# Minibinder replacements against adenosylcobinamide kinase

The target is bacterial adenosylcobinamide kinase: MSNVILVTGGSRSGKSRFAEGLALSYPALRGYLATAEAGDAEMADRIARHQGRRGEEWETLEEPLQVEETIRANDGRYGIILLDCVTLWLSNLLFSCDGGAAEALSRVERFTESFKSLQTPLVIVTNEVGMGIVPEHPLSRTFRDLSGEANELIAARADEVHVCFAGLPLKLKG

The starting binder is: SRLERRRDELIEFSKYLMEVLGGSPNNYIMEVEPVRNPKGEREYIVSVYFDAGYFYFYLNSDLKAVVYDYPLDQ

This is the structural model for those sequences.
Amino acid sequence: MSNVILVTGGSRSGKSRFAEGLALSYPALRGYLATAEAGDAEMADRIARHQGRRGEEWETLEEPLQVEETIRANDGRYGIILLDCVTLWLSNLLFSCDGGAAEALSRVERFTESFKSLQTPLVIVTNEVGMGIVPEHPLSRTFRDLSGEANELIAARADEVHVCFAGLPLKLKG
Amino acid sequence: SRLERRRDELIEFSKYLMEVLGGSPNNYIMEVEPVRNPKGEREYIVSVYFDAGYFYFYLNSDLKAVVYDYPLDQ
């Protein structure tokens, strides 16, 4: 049975450690889907650091934009995919799409619509951006609102939702 | 100028995003490189470097539509 788990929290909340722990409870091979993108010179360094940190039971997929497509193309290959992270994915979408935040949300909604058709369990990491200080600049406020709306869409279709405070996970759904 | 305002917006966004991602926004170096597109119009590459990583923006001739890059660990 496919299981979709959303893990959220503030900066330095323990959410990454918790999300990795959840992923380790699933069988190898495990997929680490990074939404960061580096230039050619830095890609080799990023891959090496990632492999050294997670070992041979993990395979890294780098995809800054086409998250649903990449997960679908690899469906059935992994015991679980850990998506790290929605926050950076949203910033990539916001600046890469002509339709801005609205198009970014449409991409997120399409991703959530795929959950029922996927065989591979997902652990999805995001941030509670809106619980921080409201930024002074309009672009940052647009991103803050986008992040909250995207997290809501994902949480609505996830099977489990956890929030981390002070290193302690609290299950909100599931 | 319009460029200076846009650069300031991108710097502030970069600091905000760096903090959201758990890095320090306090020490940064910003670079702006003017370039020209095939039509001869002036465009810009804006890079903002932090201790934990960097962000990369491409500003077209209307100062719109940018491309991001973000390294995992630094």

All structures and effects on binding described here are computed predictions, not laboratory measurements.

## D73→Y

Our model suggests that D73→Y has little effect on recognition of the target. Neither aspartate nor tyrosine makes a steady contact from this binder loop, so the added ring appears to go unused. The starting binder remains the incumbent.

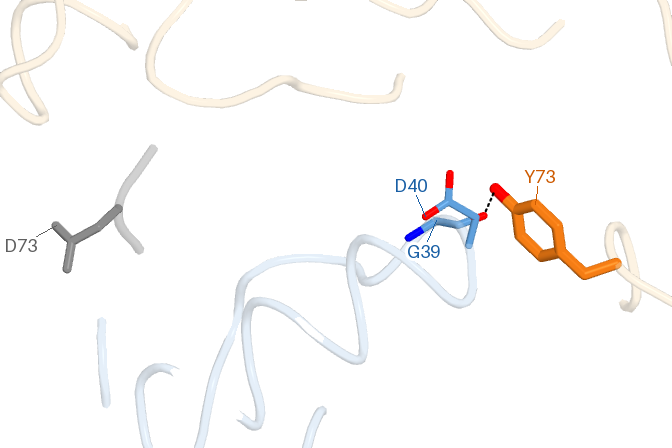
D73→Y near target G39 and D40, with the old binder overlaid on the new pose, the old side chain gray, the new one orange and target residues blue. Only one of the repeated predictions is pictured each time, with dashes for its possible hydrogen bonds; the description keeps to bonds found in a majority of the models.

## Y68→I

Where Y68→I is made, predicted affinity climbs. Tyrosine on binder strand 4 has no steady partner, whereas isoleucine rests against target M43 and I47 in a shifted pose. A compact, branched hydrocarbon plausibly fits this nonpolar patch better than a long phenol. This mutant becomes the incumbent.

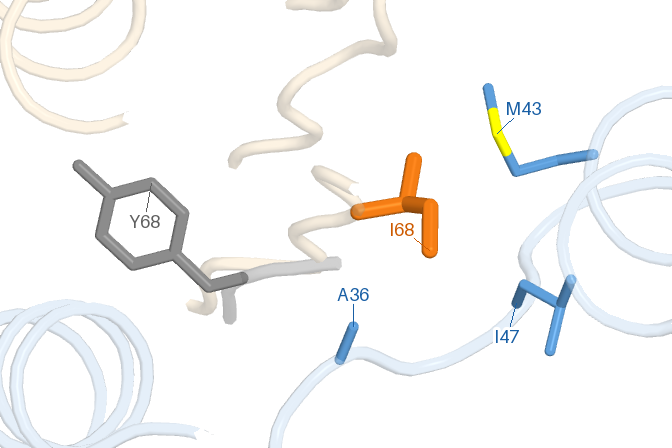
Y68→I with target A36, M43 and I47, the old binder overlaid on the new pose.

## P71→D

The P71→D mutant is predicted to bind far more tightly than the incumbent. Neither residue holds a steady contact from strand 4, so local contacts do not explain the gain, though a negative charge may suit the target's arginine-rich site.

The pose shifts: binder A65 forms a backbone hydrogen bond with target F95, while binder K64 and Y16 meet target S96 and F143, respectively. Binder F13, V20 and Y54 lose their respective contacts with target L139, N127 and M43. The replacement is carried forward.

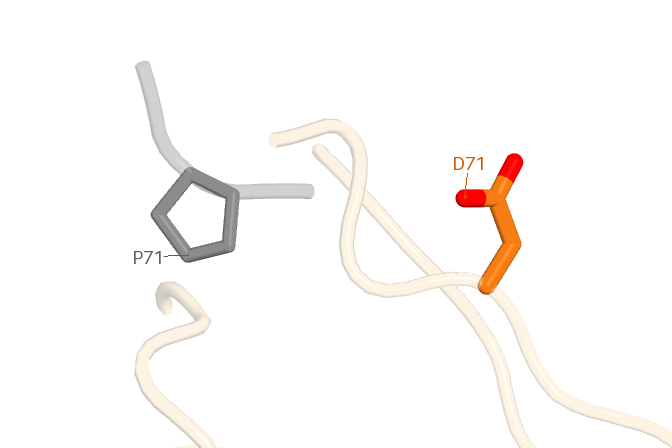
P71→D, the old binder overlaid on the new pose, with no target residue close enough to draw.

## V67→A

In predicted binding, V67→A underperforms the incumbent by a wide margin. Valine on strand 4 hydrogen-bonds through its backbone to target N92; alanine loses that bond and only grazes target F95 and S96. The pose moves, and binder helix 1 loses packing against target S91, F95 and F143 while gaining some elsewhere. Valine's branching may hold the strand in position. It stays.

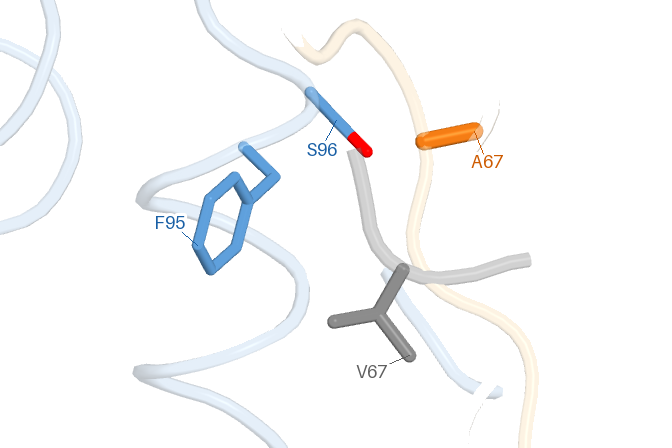
V67→A with target F95 and S96, the old binder overlaid on the new pose.

## L21→Q

Our model suggests that L21→Q severely hinders recognition. Leucine on helix 1 lies against target T87 and L88, while glutamine hydrogen-bonds to target S11 instead. Binder G22 also loses its backbone bond to target R12. The new polar contact apparently cannot pay for these losses, and leucine is retained.

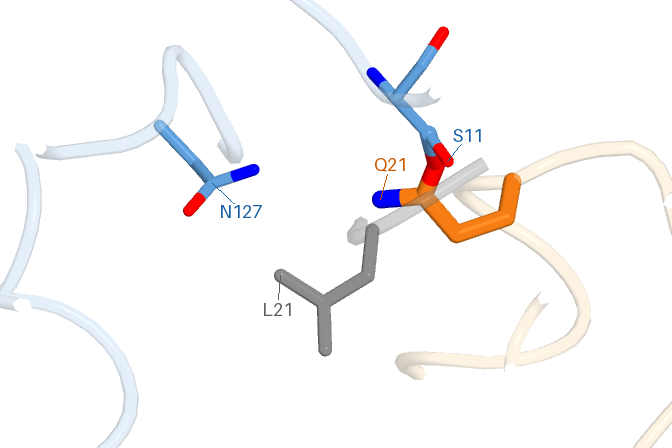
L21→Q with target S11 and N127, the old binder overlaid on the new pose.

## F57→I

With F57→I, modelled affinity drops sharply. Neither side chain on strand 3 steadily touches the target, but binder L21 loses contact with target T87. The ring may support the binder's own fold, though the contacts leave the size of the drop unexplained. The incumbent stands.

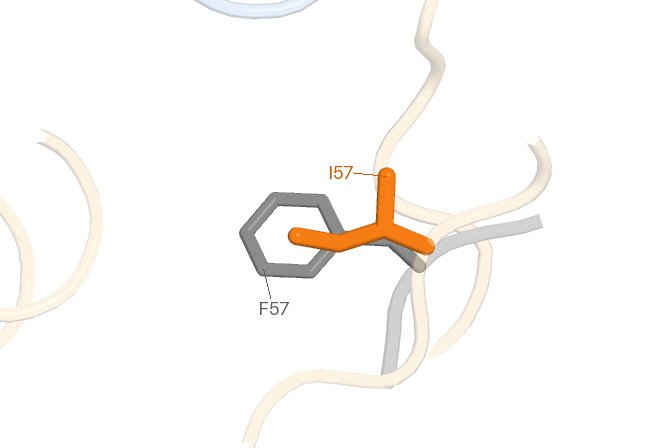
F57→I, with no target residue close enough to draw.

## F13→S

The F13→S mutant is expected to bind more loosely than the incumbent. Phenylalanine on helix 1 nestles among target S91, F95 and F143, of which serine keeps only F95. A small hydroxyl probably leaves this aromatic patch underfilled, despite a new hydrogen bond from binder R6 to the target F95 backbone. Phenylalanine stays.

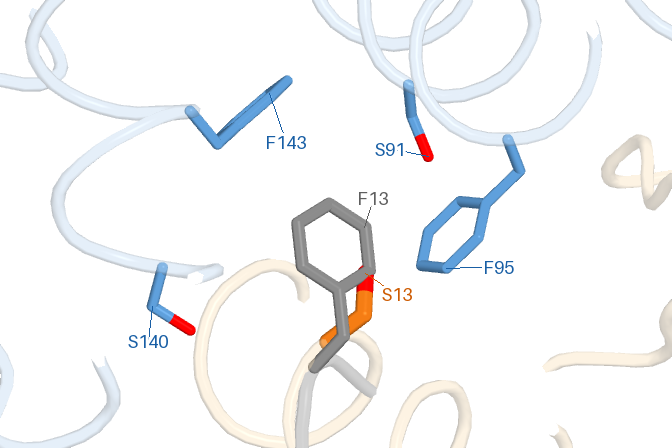
F13→S with target S91, F95, S140 and F143.

## A65→G

A65→G trails the incumbent in predicted binding. Glycine preserves strand 4's backbone hydrogen bonds to target F95 and S96 but loses alanine's packing against F95. The missing methyl group, or glycine's greater flexibility, could account for the cost. Alanine is kept.

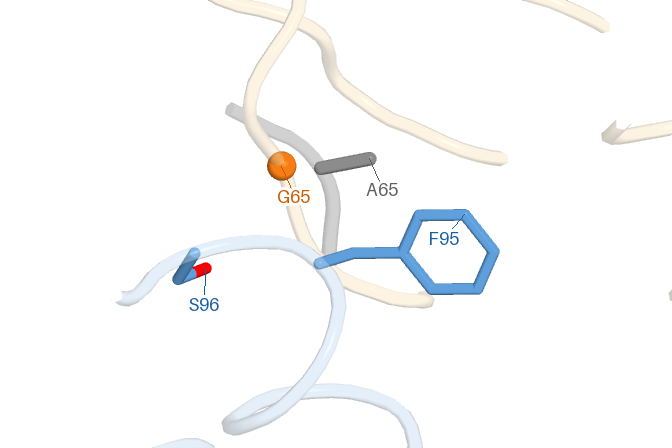
A65→G with target F95 and S96.

## K39→N

Our model suggests that K39→N leaves recognition about the same. This binder loop position has no lasting target contact with either residue, so its charge seems unimportant to the interface. The replacement is not adopted.

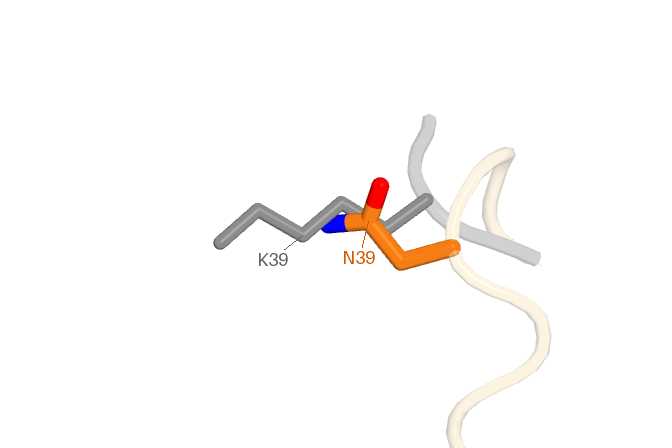
K39→N, with no target residue within drawing range.

## Q74→N

Where Q74→N is made, computed affinity falls. The binder's terminal glutamine hydrogen-bonds to target R12, which asparagine merely brushes. The same amide on a side chain one carbon shorter probably lacks the reach. Binder L21 also leaves target T87 as binder L17 meets target L88. Glutamine remains.

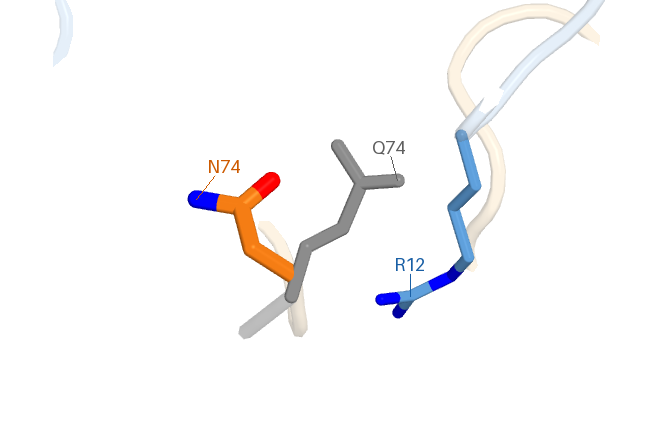
Q74→N beside target R12.

## R6→V

The R6→V mutant is predicted to hold the target less tightly than the incumbent. Arginine on helix 1 lies against target F95, whereas valine finds no steady partner. Length seems to matter here more than hydrophobicity, and a new hydrogen bond between binder E9 and target H137 does not make up the difference. Arginine stays.

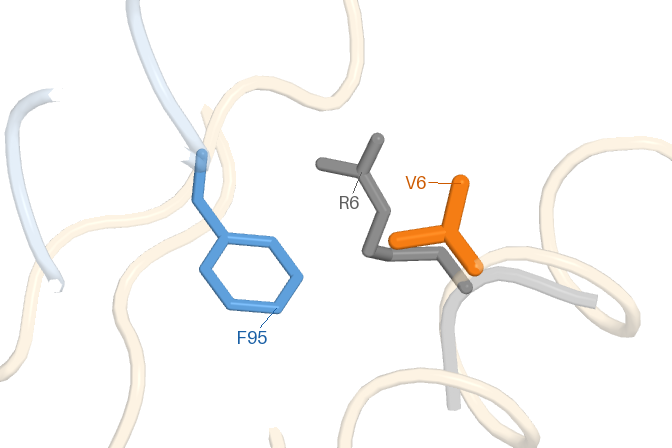
R6→V beside target F95.

## A65→M

A65→M falls far behind the incumbent in modelled binding. Methionine contacts target S91 and F95, but alanine's backbone bonds to target F95 and S96 disappear. Neighbouring binder K64 loses both its packing against target S96 and its salt bridge to target D98. The longer side chain likely props the strand away from the target, and it is not kept.

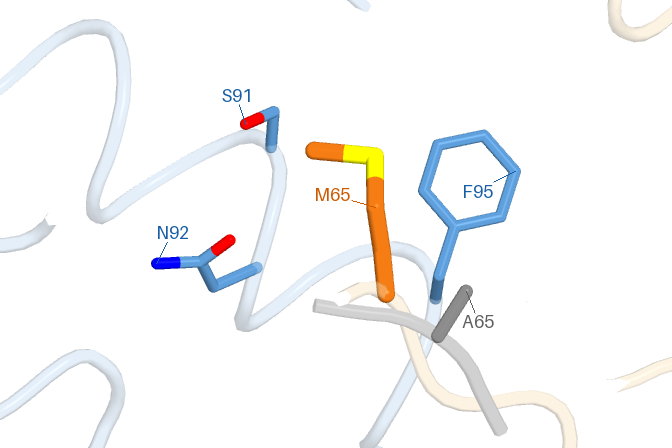
A65→M with target S91, N92 and F95.

## N60→K

Our model suggests that N60→K enhances recognition. Asparagine on strand 3 has no steady contact, while lysine forms a salt bridge with target E37. Elsewhere, binder R6 and D51 gain hydrogen bonds to target F95 and R12, and binder V67 settles against target N92, although binder Y16, L21 and G22 give up contacts. The benefit could come from replacing asparagine and the accompanying rearrangement, not necessarily from the charge pair. This mutant becomes the incumbent.

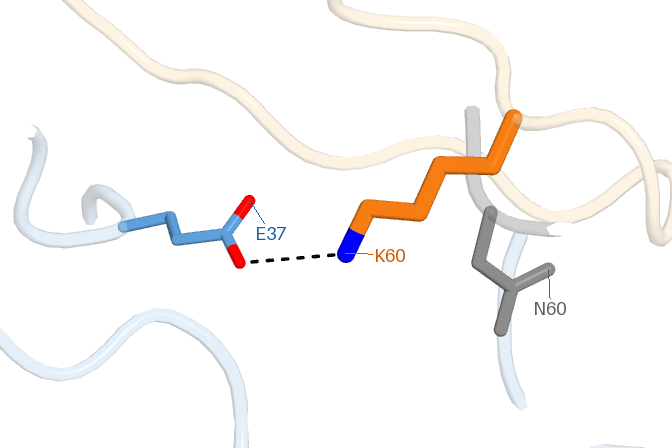
N60→K beside target E37.

## K60→G

With K60→G, predicted affinity is roughly preserved. Glycine gives up the salt bridge to target E37 and makes no contact in its place, which suggests that the bridge is dispensable. The incumbent keeps lysine.

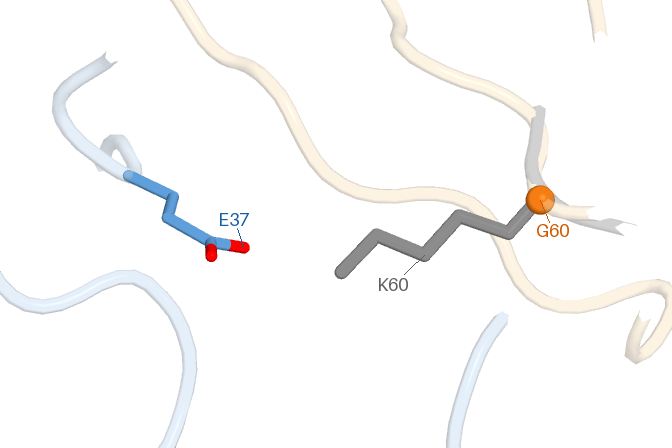
K60→G beside target E37.

## D51→N

The D51→N mutant is expected to bind on par with the incumbent. Both loop residues hydrogen-bond to target R12 through the backbone, which may be why removing the charge matters little. Binder I68 adds a backbone bond to target R46 without evident benefit. Aspartate stays.

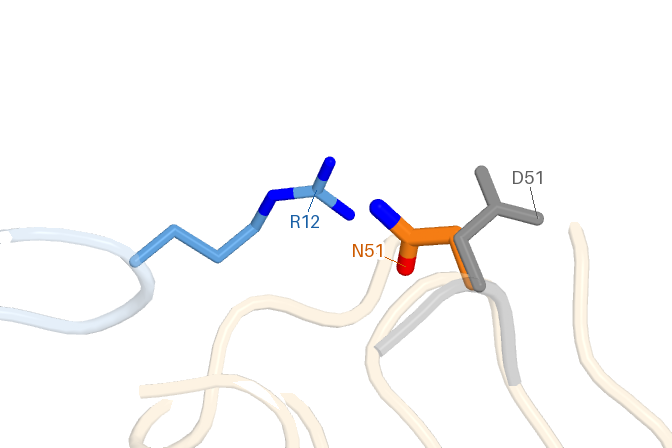
D51→N beside target R12.

## D69→K

D69→K roughly matches the incumbent in computed binding. Aspartate on strand 4 forms salt bridges with target R46 and R49, whereas lysine only skims target A36 and A48. The contacts do not explain this tolerance, though salt bridges exposed to water often contribute little. Aspartate is retained.

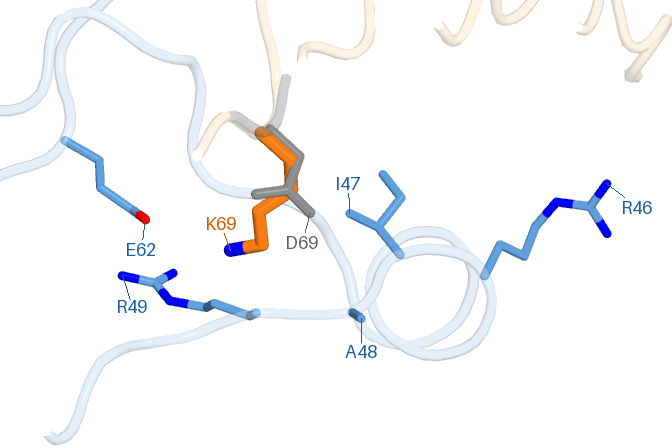
D69→K with target R46, I47, A48, R49 and E62.

## D71→L

Our model suggests that D71→L greatly impairs recognition. In the current incumbent, this aspartate forms a salt bridge with target R53; leucine has no steady contact. The pose shifts, separating binder R6 from target F95 and binder E9 from target L139. Since proline and leucine both fare much worse than aspartate, the carboxylate itself probably helps set the pose. Aspartate stays.

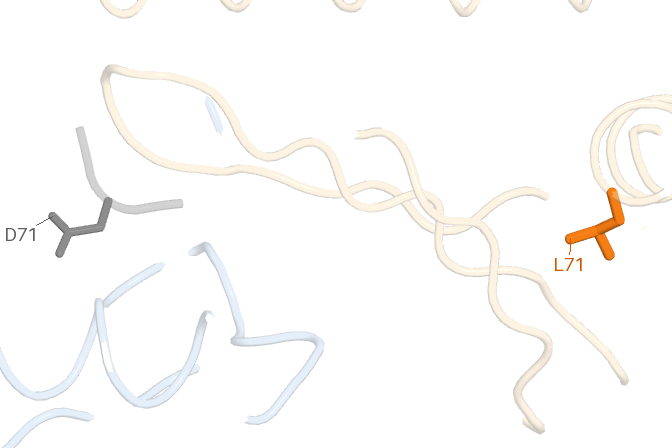
D71→L, the old binder overlaid on the new pose, with no target residue close enough to draw.

## Y68→I + P71→D + N60→K

The best design overall carries Y68→I + P71→D + N60→K. It is predicted to bind far better than the starting binder, and its interface is modelled with confidence.

Its sequence is: SRLERRRDELIEFSKYLMEVLGGSPNNYIMEVEPVRNPKGEREYIVSVYFDAGYFYFYLKSDLKAVVIDYDLDQ

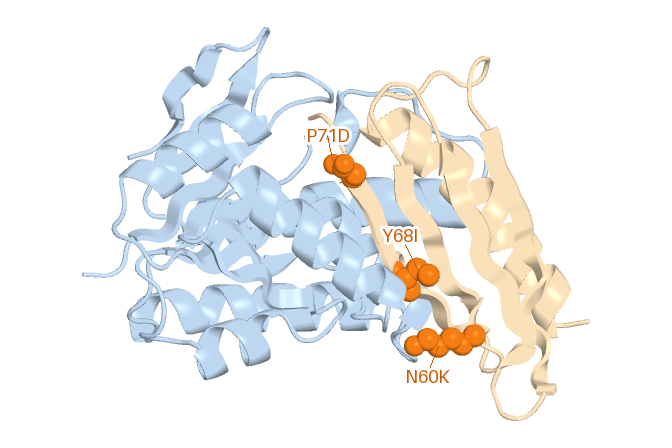
The whole final complex, with the target pale blue, the binder pale orange and the side chains that differ from the start as orange spheres.

## What this target wants from a binder

The predictions favor an interface carried by binder helix 1 and strand 4. The helix does best with an aromatic F13 against target F95 and F143, a long R6 reaching target F95, and a nonpolar L21. The strand prefers a small A65 and a branched V67, whose backbones bond to the target, along with isoleucine over tyrosine at 68 and aspartate at 71, facing target R53. Elsewhere in the binder, the predictions favor the ring of F57 and the reach of Q74 toward the loop around target R12.

Not every modelled salt bridge matters: binder position 60 does about as well with glycine as with lysine, and position 69 tolerates charge reversal. Positions 39, 51 and 73 also accept the replacements tried. The changes to avoid, by these predictions, are smaller side chains at binder positions 6, 13, 57, 67 and 74, a polar amide at 21, either glycine or bulk at 65, and proline or leucine at 71.